Changing a nanobody against a Trinickia LuxR family regulator

The starting design is a nanobody of 122 residues with no settled place on its target: the prediction cannot say with confidence where it sits. The target is a LuxR family transcriptional regulator from Trinickia, possibly just one domain of it. Every structure and outcome here is computed, and no binding has been measured.

Target sequence: MSNSNEPYRGVSFPPRDADIHVEMANEPPAAFTPLTDREFMVLDWLKEGKTNWEIAAILGISERTVKFHVANIRSKLSASSRSHAVALAYSHNLIKR

Starting nanobody: QVQLQESGGGLVQAGGSLRLSCAVSGSVSDLNRMDWYRQAPGKQRELVASLSESGRTLYADSVKGRFTITRDNAKNTVYLQMNSLKPEDTAVYYCHALQDDDGNEGIDIDYWGQGTQVTVSS

Folding the sequences together gives this model.
């Protein structure tokens, strides 16, 4: 079985060369980049198994905005999937309850 | 621009039914989601029902099985059918539309109707 059309084929985001601040690039990486308050809210619903559509409606934002937050969460946690992001969030005590 | 006009509110006995309408005019093809919210006296506004452009729905637990959100694309009208009404459903009901502003990160545009009063007497 092959996944030649798998999303994120080895990269989470496009290259970041366009507007990169050099000083940010030189900081030692934290174990995980801190999540924003909005990203935590999204993550809380991800752990409950809500779809992007459901999260969008619950939070009063667009589904595109939820997808943006999910992509950022996955990038910050170095997660290969939504399920992996939730597992990493638990293992690093980013979500409680 | 999008304009929303609610109608269909009123006084109804507990156990009764009402259908709210929200007429949508303007740039209606740009809307990503339609919602009904309600606000009871002394309470925060709460989501009641949502309908995506693709037809997916979400309901507050308190109204599941009693309320139904639908859309008539020919009339550009969104409905909230409210059955088995209870006194705790008494509130001002607001139609809401969401437009995701293509090309601007994190910017959503909200459109609100004026609200319509629903009063459920026991």
């Amino acid at each position: 079985m092959s996944n030649s059309n798998e999303p994120y084929r080895g990269v989470s985001f496009p290259p970041r060369d366009a507007d990169i601040h050099v000083e940010m690039a030189n900081e030692p990486p934290a174990a995980f980049t801190p999540l924003t308050d909005r990203e935590f809210m999204v993550l809380d619903w991800l752990k409950e198994g809500k779809t992007n559509w459901e999260i969008a409606a619950i939070l009063g934002i667009s589904e595109r905005t939820v997808k943006f937050h999910v992509a950022n969460i996955r990038s910050k946690l170095s997660a290969s999937s939504r399920s992996h992001a939730v597992a990493l969030a638990y293992s690093h005590n980013l979500i409680k309850r | 621009q999008v304009q929303l006009q609610e109608s269909g509110g009123g006084l109804v006995q507990a156990g009764g039914s009402l259908r709210l309408s929200c007429a949508v005019s303007g740039s209606v093809s740009d809307l990503n989601r339609m919602d009904w919210y309600r606000q009871a006296p002394g309470k925060q506004r709460e989501l009641v029902a949502s309908l995506s452009e693709s037809g997916r729905t979400l309901y507050a637990d308190s109204v599941k099985g009693r309320f139904t959100i639908t859309r008539d694309n020919a009339k550009n009208t969104v409905y909230l059918q409210m059955n088995s009404l209870k006194p705790e459903d008494t509130a001002v009901y607001y139609c809401h539309a969401l437009q995701d502003d293509d090309g601007n990160e994190g910017i959503d545009i909200d459109y609100w109707g004026q609200g319509t009063q629903v009063t459920v007497s026991s």

Positions are counted straight along each chain, without an antibody numbering scheme. Mutations are always in the nanobody, whose binding loops are CDR1, CDR2 and CDR3. Each variant is made from the best design so far, called the baseline, and compared with it.

True or false: a variant with R to W at position 33, D to W at position 100 and E to M at position 105 binds about as well as the baseline? False; it is predicted to bind worse. Large hydrophobic side chains replace charged ones in CDR1 and CDR3, yet the nanobody still finds no reliable position, so there are no contacts to explain the decline. The starting design remains the baseline.

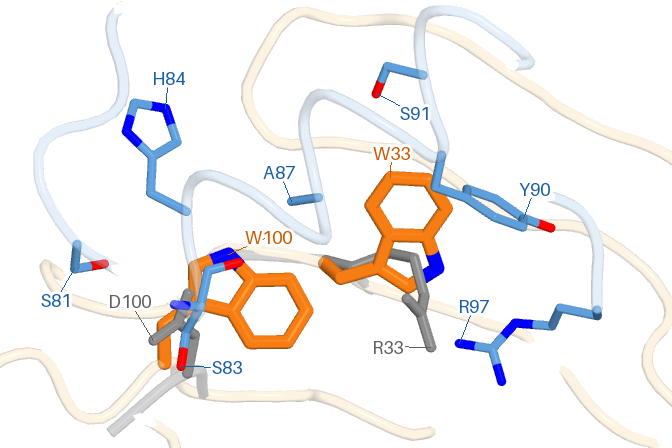
R to W at 33 and D to W at 100, overlaid near the target's H84, Y90 and R97, with old side chains gray, new ones orange and target residues blue. Dashes in these pictures mark polar contacts in a single prediction; the description keeps to bonds found in a majority of the models.

Could R to K at position 33, with I to V at position 107, boost affinity? No, the pair is predicted to reduce it. Both mutations are conservative, one keeping a positive charge in CDR1 and the other trimming a branched side chain in CDR3. The placement stays uncertain, and neither is kept.

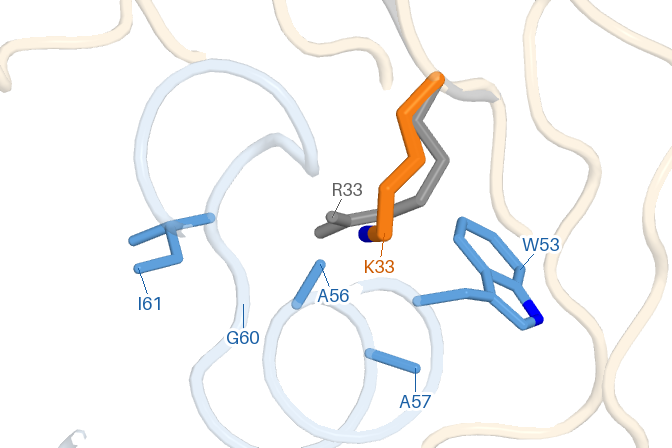
R to K at 33, overlaid near the target's W53, A57 and I61.

How does predicted affinity change with S to M at position 50, D to Y at position 102 and E to W at position 105? It falls. These larger side chains in CDR2 and CDR3 offer more surface to bury, but that helps only if the target has a matching place for it. No dependable arrangement emerges, and the mutations are dropped.

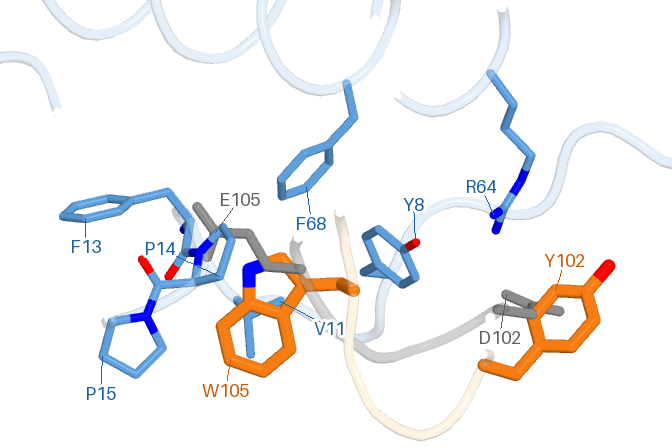
E to W at 105 and D to Y at 102, overlaid near the target's F13, R64 and F68.

Do L to D at position 58 and D to L at position 108 make the nanobody a less effective binder? Yes, less effective in the prediction. CDR2 trades a hydrophobic side chain for an acid, while CDR3 does the reverse. With the docking unresolved before and after, the cause cannot be traced, and the baseline stands.

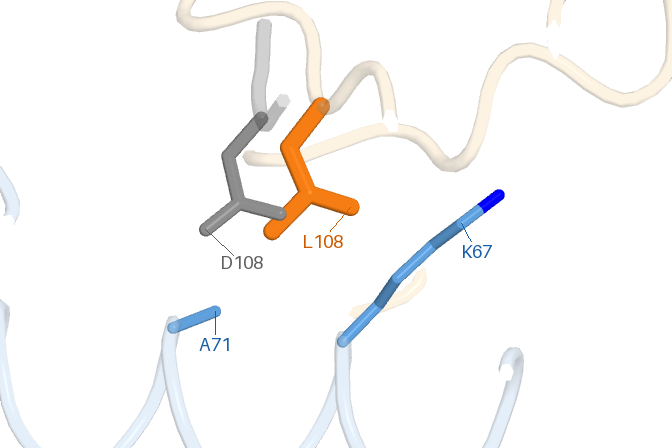
D to L at 108, overlaid near the target's K67 and A71.

Do R to Y at position 56 and L to S at position 98 leave binding intact? No, they impair predicted binding. CDR2 loses a positive charge and CDR3 loses a hydrophobic side chain. The variant is no easier to place than the starting design and is set aside.

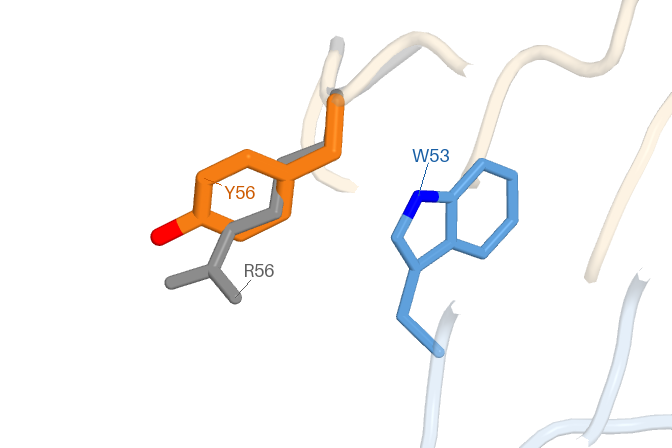
R to Y at 56, overlaid near the target's W53.

Is it true that a variant with N to D at position 32 binds about as well as the baseline? No, it is expected to bind worse. The mutation adds a negative charge to CDR1 with almost no change in shape. There is no trustworthy interface from which to read a reason, and N32 stays.

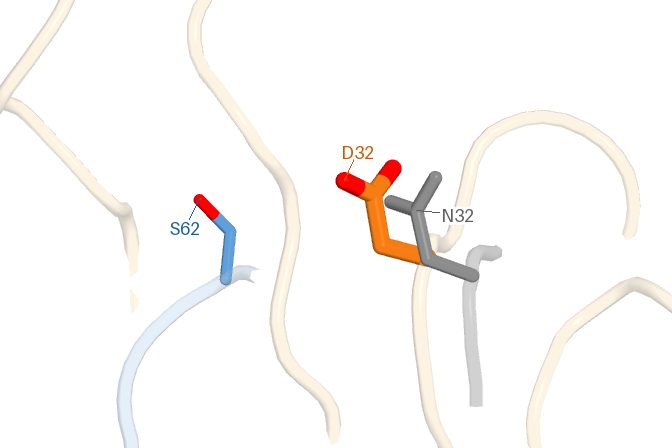
N to D at 32, with the target's S62.

Might R to K at position 33, D to A at position 100 and D to P at position 102 strengthen binding? No, together they weaken it in the prediction. CDR3 sheds negative charge and gains a proline, which restricts the backbone, but the nanobody remains unsettled on the target. None of these is carried forward.

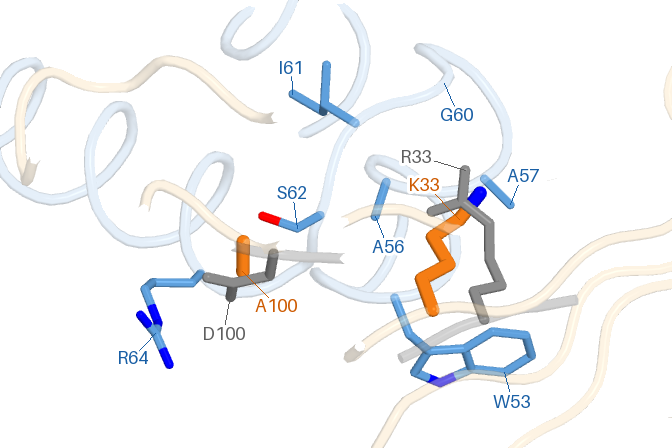
R to K at 33 and D to A at 100, with the target's W53, I61, S62 and R64.

What happens to predicted affinity with D to K at position 100 and E to I at position 105? It rises, and this variant becomes the baseline. The nanobody now takes up a definable position. In CDR3, I105 grazes the target's R64, while K100 makes no lasting contact.

Such sparse contacts do not account for the gain. The loop is rich in acids, and easing their mutual repulsion may help it settle. Earlier variants also removed acids here without benefit, however, so the replacements or the accompanying mutations seem to matter. Neither mutation can be credited alone.

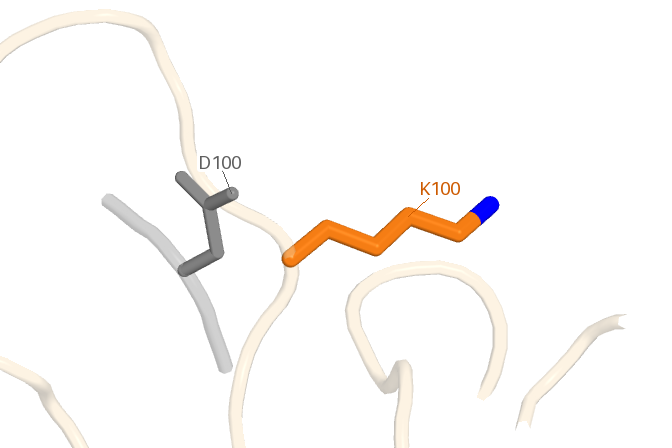
D to K at 100, overlaid, with no target residue close enough to draw.

Does I to V at position 107 make the nanobody less effective at binding? No, it is predicted to be about equally effective. The nanobody shifts on the target, but this CDR3 residue has no steady contact in either form, which probably makes the lost methyl group unimportant. The baseline keeps I107.

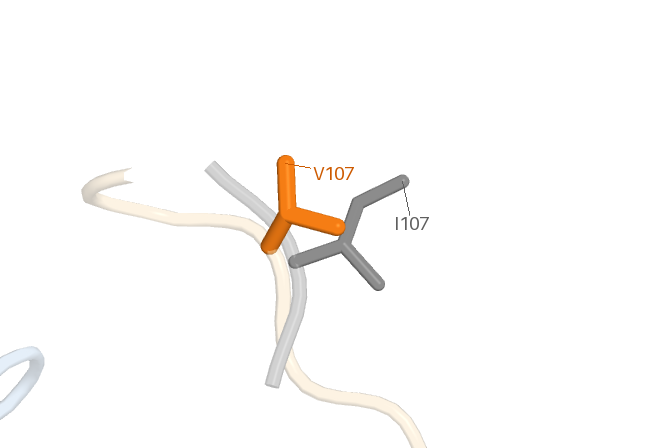
I to V at 107, with no target residue near enough to show.

Does binding survive G to D at position 103? No, predicted binding is greatly impaired. In the baseline, the backbone of G103 in CDR3 hydrogen bonds to the target's R64. With aspartate there, the whole nanobody loses its defined placement.

An acid near an arginine might look attractive, but this one also follows the nanobody's own D101 and D102. Extra negative charge may disturb the loop in this particular baseline, though that is only an inference. G103 is retained.

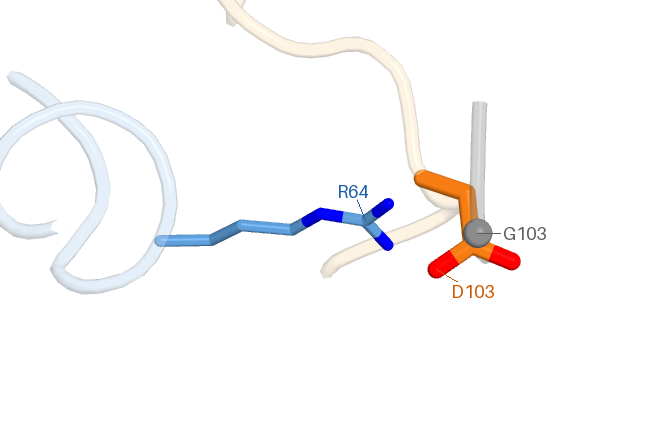
G to D at 103, with the target's R64.

True or false: S to D at position 54, K to A at position 100 and D to H at position 110 leave affinity about the same? False; the variant is predicted to bind better and becomes the baseline. The mutated residues themselves do little at the interface. Position 54 in CDR2 still has no steady contact. In CDR3, A100 brushes the target's S62, and H110 skims the target's G60 much as D110 did.

The larger change is a shift of the whole nanobody. Its framework residue Y37 loses hydrogen bonds to the backbone of the target's A57 and G60, and its L47 leaves the target's I58. In exchange, its S50 rests against the target's W53 and its I105 against the target's F68. Covering these aromatic side chains plausibly outweighs the losses, but which mutation causes the shift is unknown.

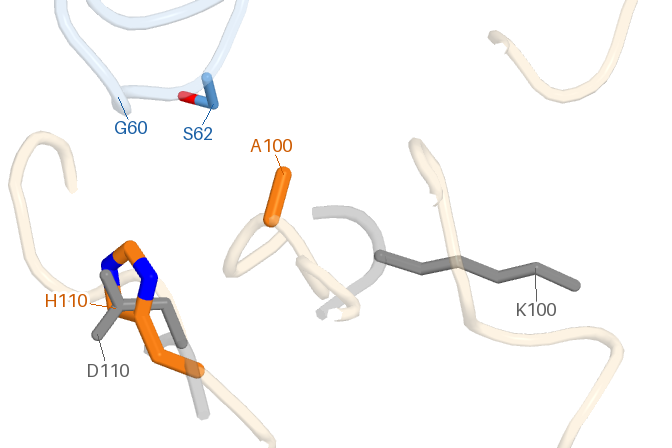
D to H at 110 and K to A at 100, with the target's G60 and S62.

Could L to F at position 58 boost affinity? Yes, it is predicted to, and F58 joins the baseline. The leucine in CDR2 lay against the target's E54 alone. Phenylalanine spreads across W53, E54, A57 and I58, all on a target helix. The nanobody's neighboring T57 also gains a backbone hydrogen bond to W53, while its R33 loses contact with the target's A57.

This mutation stands alone, so the gain belongs to it. The likely reason is that a broad, flat ring covers this largely hydrophobic helix face more fully than leucine can.

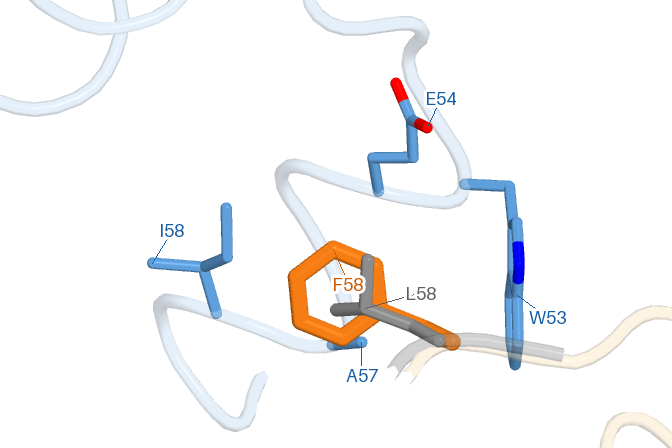
L to F at 58, with the target's W53, E54, A57 and I58.

How does I to V at position 107 affect the present baseline? Predicted affinity holds steady. Neither side chain engages the target consistently, so this position again appears to tolerate a small trim. The mutation is not adopted.

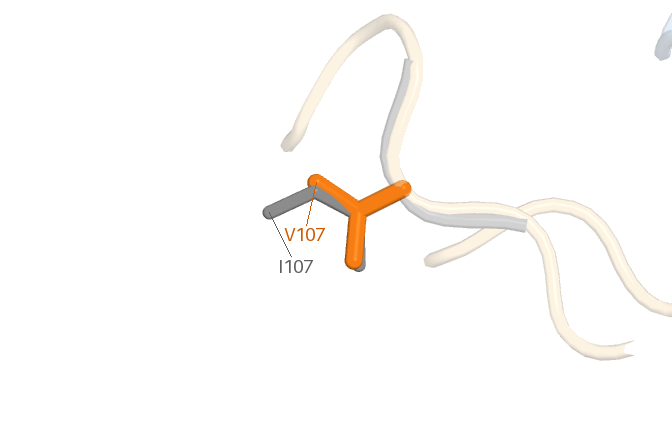
I to V at 107, with no target residue within drawing distance.

Do R to G at position 33 and R to G at position 56 make the nanobody less effective? Yes, far less effective in the prediction. In the baseline, both arginines lie against the target's W53. R33 in CDR1 also hydrogen bonds to the backbone of the target's I61, and R56 in CDR2 forms a salt bridge with the target's E63.

Arginine suits such a site because its long side chain can cover a ring while its charged tip reaches a polar partner. Glycine can do neither and also loosens the loops, which probably explains why the variant can no longer be placed reliably. The loss cannot be divided between the mutations, and both arginines stay.

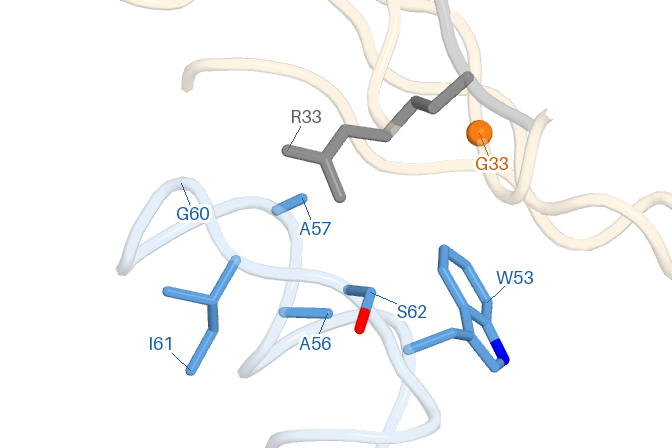
R to G at 33, with the target's W53, A57 and I61.

Does D to P at position 102 leave binding intact? Yes, predicted binding is essentially untouched. D102 makes a backbone hydrogen bond to the target's R64, whereas proline only grazes that residue. Elsewhere in CDR3, N104 picks up a backbone hydrogen bond to R64, and D108 settles against the target's I61 and S62. The loop seems to compensate, and the baseline is unchanged.

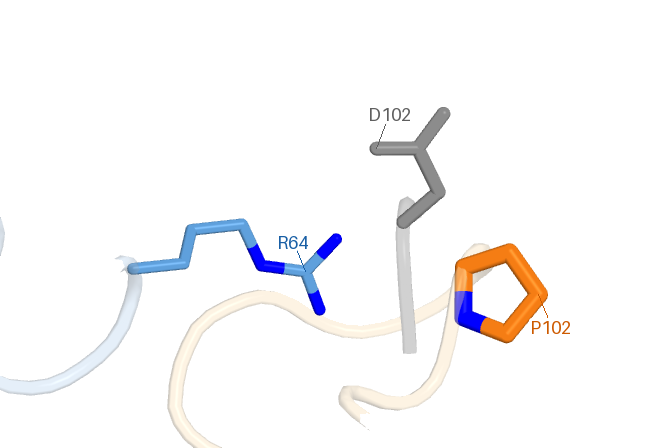
D to P at 102, overlaid near the target's R64.

Is it true that a variant with G to N at position 103 binds about as well as the baseline? Yes, about equally, as modelled. By now G103 only brushes the target's R64. Asparagine gives up that touch, while the nanobody's D108 gains packing against the target's S62.

Glycine is evidently not required here. The earlier damage from aspartate could reflect its charge, or that baseline's backbone hydrogen bond at 103, and the comparison cannot separate them. The baseline keeps G103.

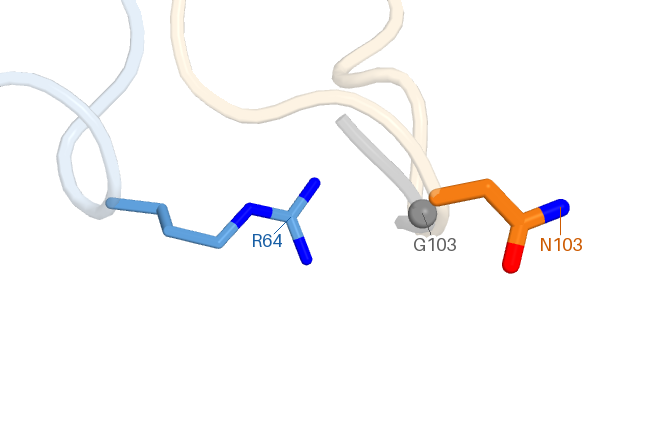
G to N at 103, with the target's R64.

Might N to D at position 32 raise the affinity of this baseline? No, binding is expected to stay level. Neither residue makes a lasting contact with the target. The same mutation hurt the starting design, so its effect seems to depend on the rest of the nanobody. It is not kept.

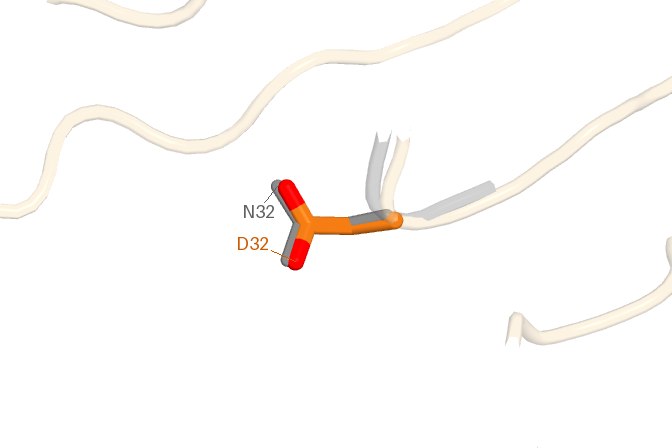
N to D at 32, with no target residue close enough to appear.

What becomes of predicted affinity with F to T at position 58, L to R at position 98 and D to N at position 108? It falls sharply, and the nanobody no longer has a clear position. In the baseline, F58 covers the target's W53, E54, A57 and I58. L98 in CDR3 leans on the target's loop residues I61 and S62, and D108 hydrogen bonds to both the side chain and backbone of S62.

Threonine is probably too small to replace the ring, arginine brings charge to a hydrophobic contact, and asparagine is a weaker hydrogen bond acceptor than aspartate. Any of these could contribute, and all are discarded.

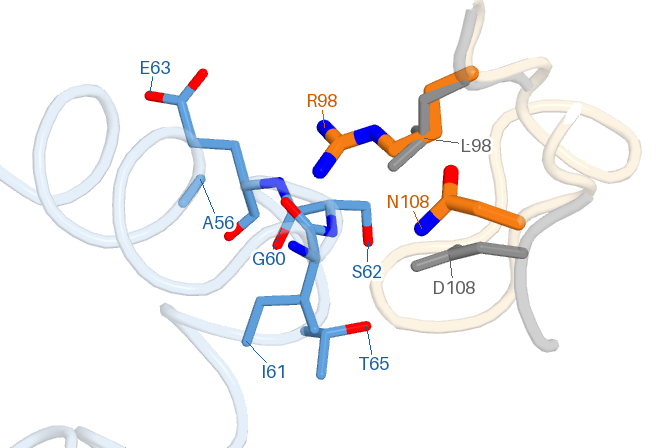
D to N at 108 and L to R at 98, overlaid near the target's G60, I61, S62 and T65.

Do D to N at position 102 and G to A at position 103 make the nanobody less effective? No, it is predicted to be about equally effective. N102 preserves the backbone hydrogen bond to the target's R64, suggesting that the acid is dispensable. A103 loses only the faint touch that glycine made with R64. The baseline stays as it is.

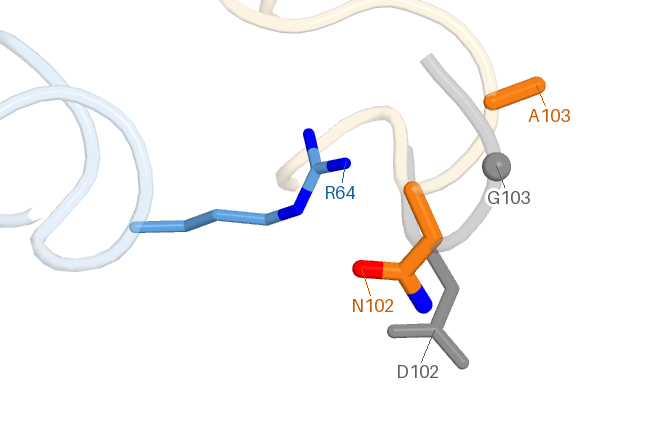
D to N at 102 and G to A at 103, overlaid near the target's R64.

The best design overall is therefore the variant that introduced F58. Relative to the start, it carries S to D at position 54, L to F at position 58, D to A at position 100, E to I at position 105 and D to H at position 110. It is predicted to bind far better than the starting design, though its modelled interface is only moderately certain.

Final nanobody: QVQLQESGGGLVQAGGSLRLSCAVSGSVSDLNRMDWYRQAPGKQRELVASLSEDGRTFYADSVKGRFTITRDNAKNTVYLQMNSLKPEDTAVYYCHALQADDGNIGIDIHYWGQGTQVTVSS

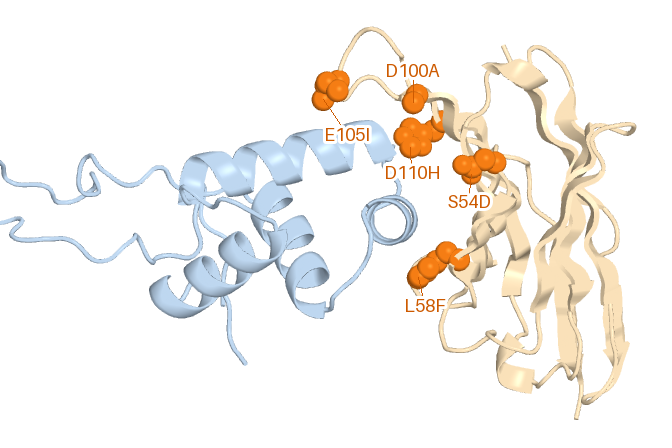
The whole final complex, with the target pale blue, the nanobody pale orange and the side chains that differ from the start as orange spheres.

Against this target, the predictions favor covering the helix face around W53 and holding the loop and helix that follow. The clearest preference is for an aromatic ring over leucine at nanobody position 58, spanning the target's W53, E54, A57 and I58. Around W53, the nanobody also places the small S50 and S52, the backbone of T57, and the long, positive R33 and R56, whose tips reach the target's I61 backbone and E63. Framework residue L47 adds a hydrophobic contact with the target's A57.

In CDR3, the favored design has a hydrophobic L98 against the target's I61 and S62, a hydrogen bond acceptor in D108 for S62, and a hydrophobic I105 against the target's R64, T65 and F68. These side chains were changed only in combinations, so their individual worth is less certain. Nanobody positions 32, 102, 103 and 107 accept the substitutions tried in the final design with little predicted effect. The predictions argue against stripping the arginines at 33 and 56 together, against making 58 small, 98 charged and 108 neutral at once, and, on the evidence of an earlier baseline, against an acid at 103.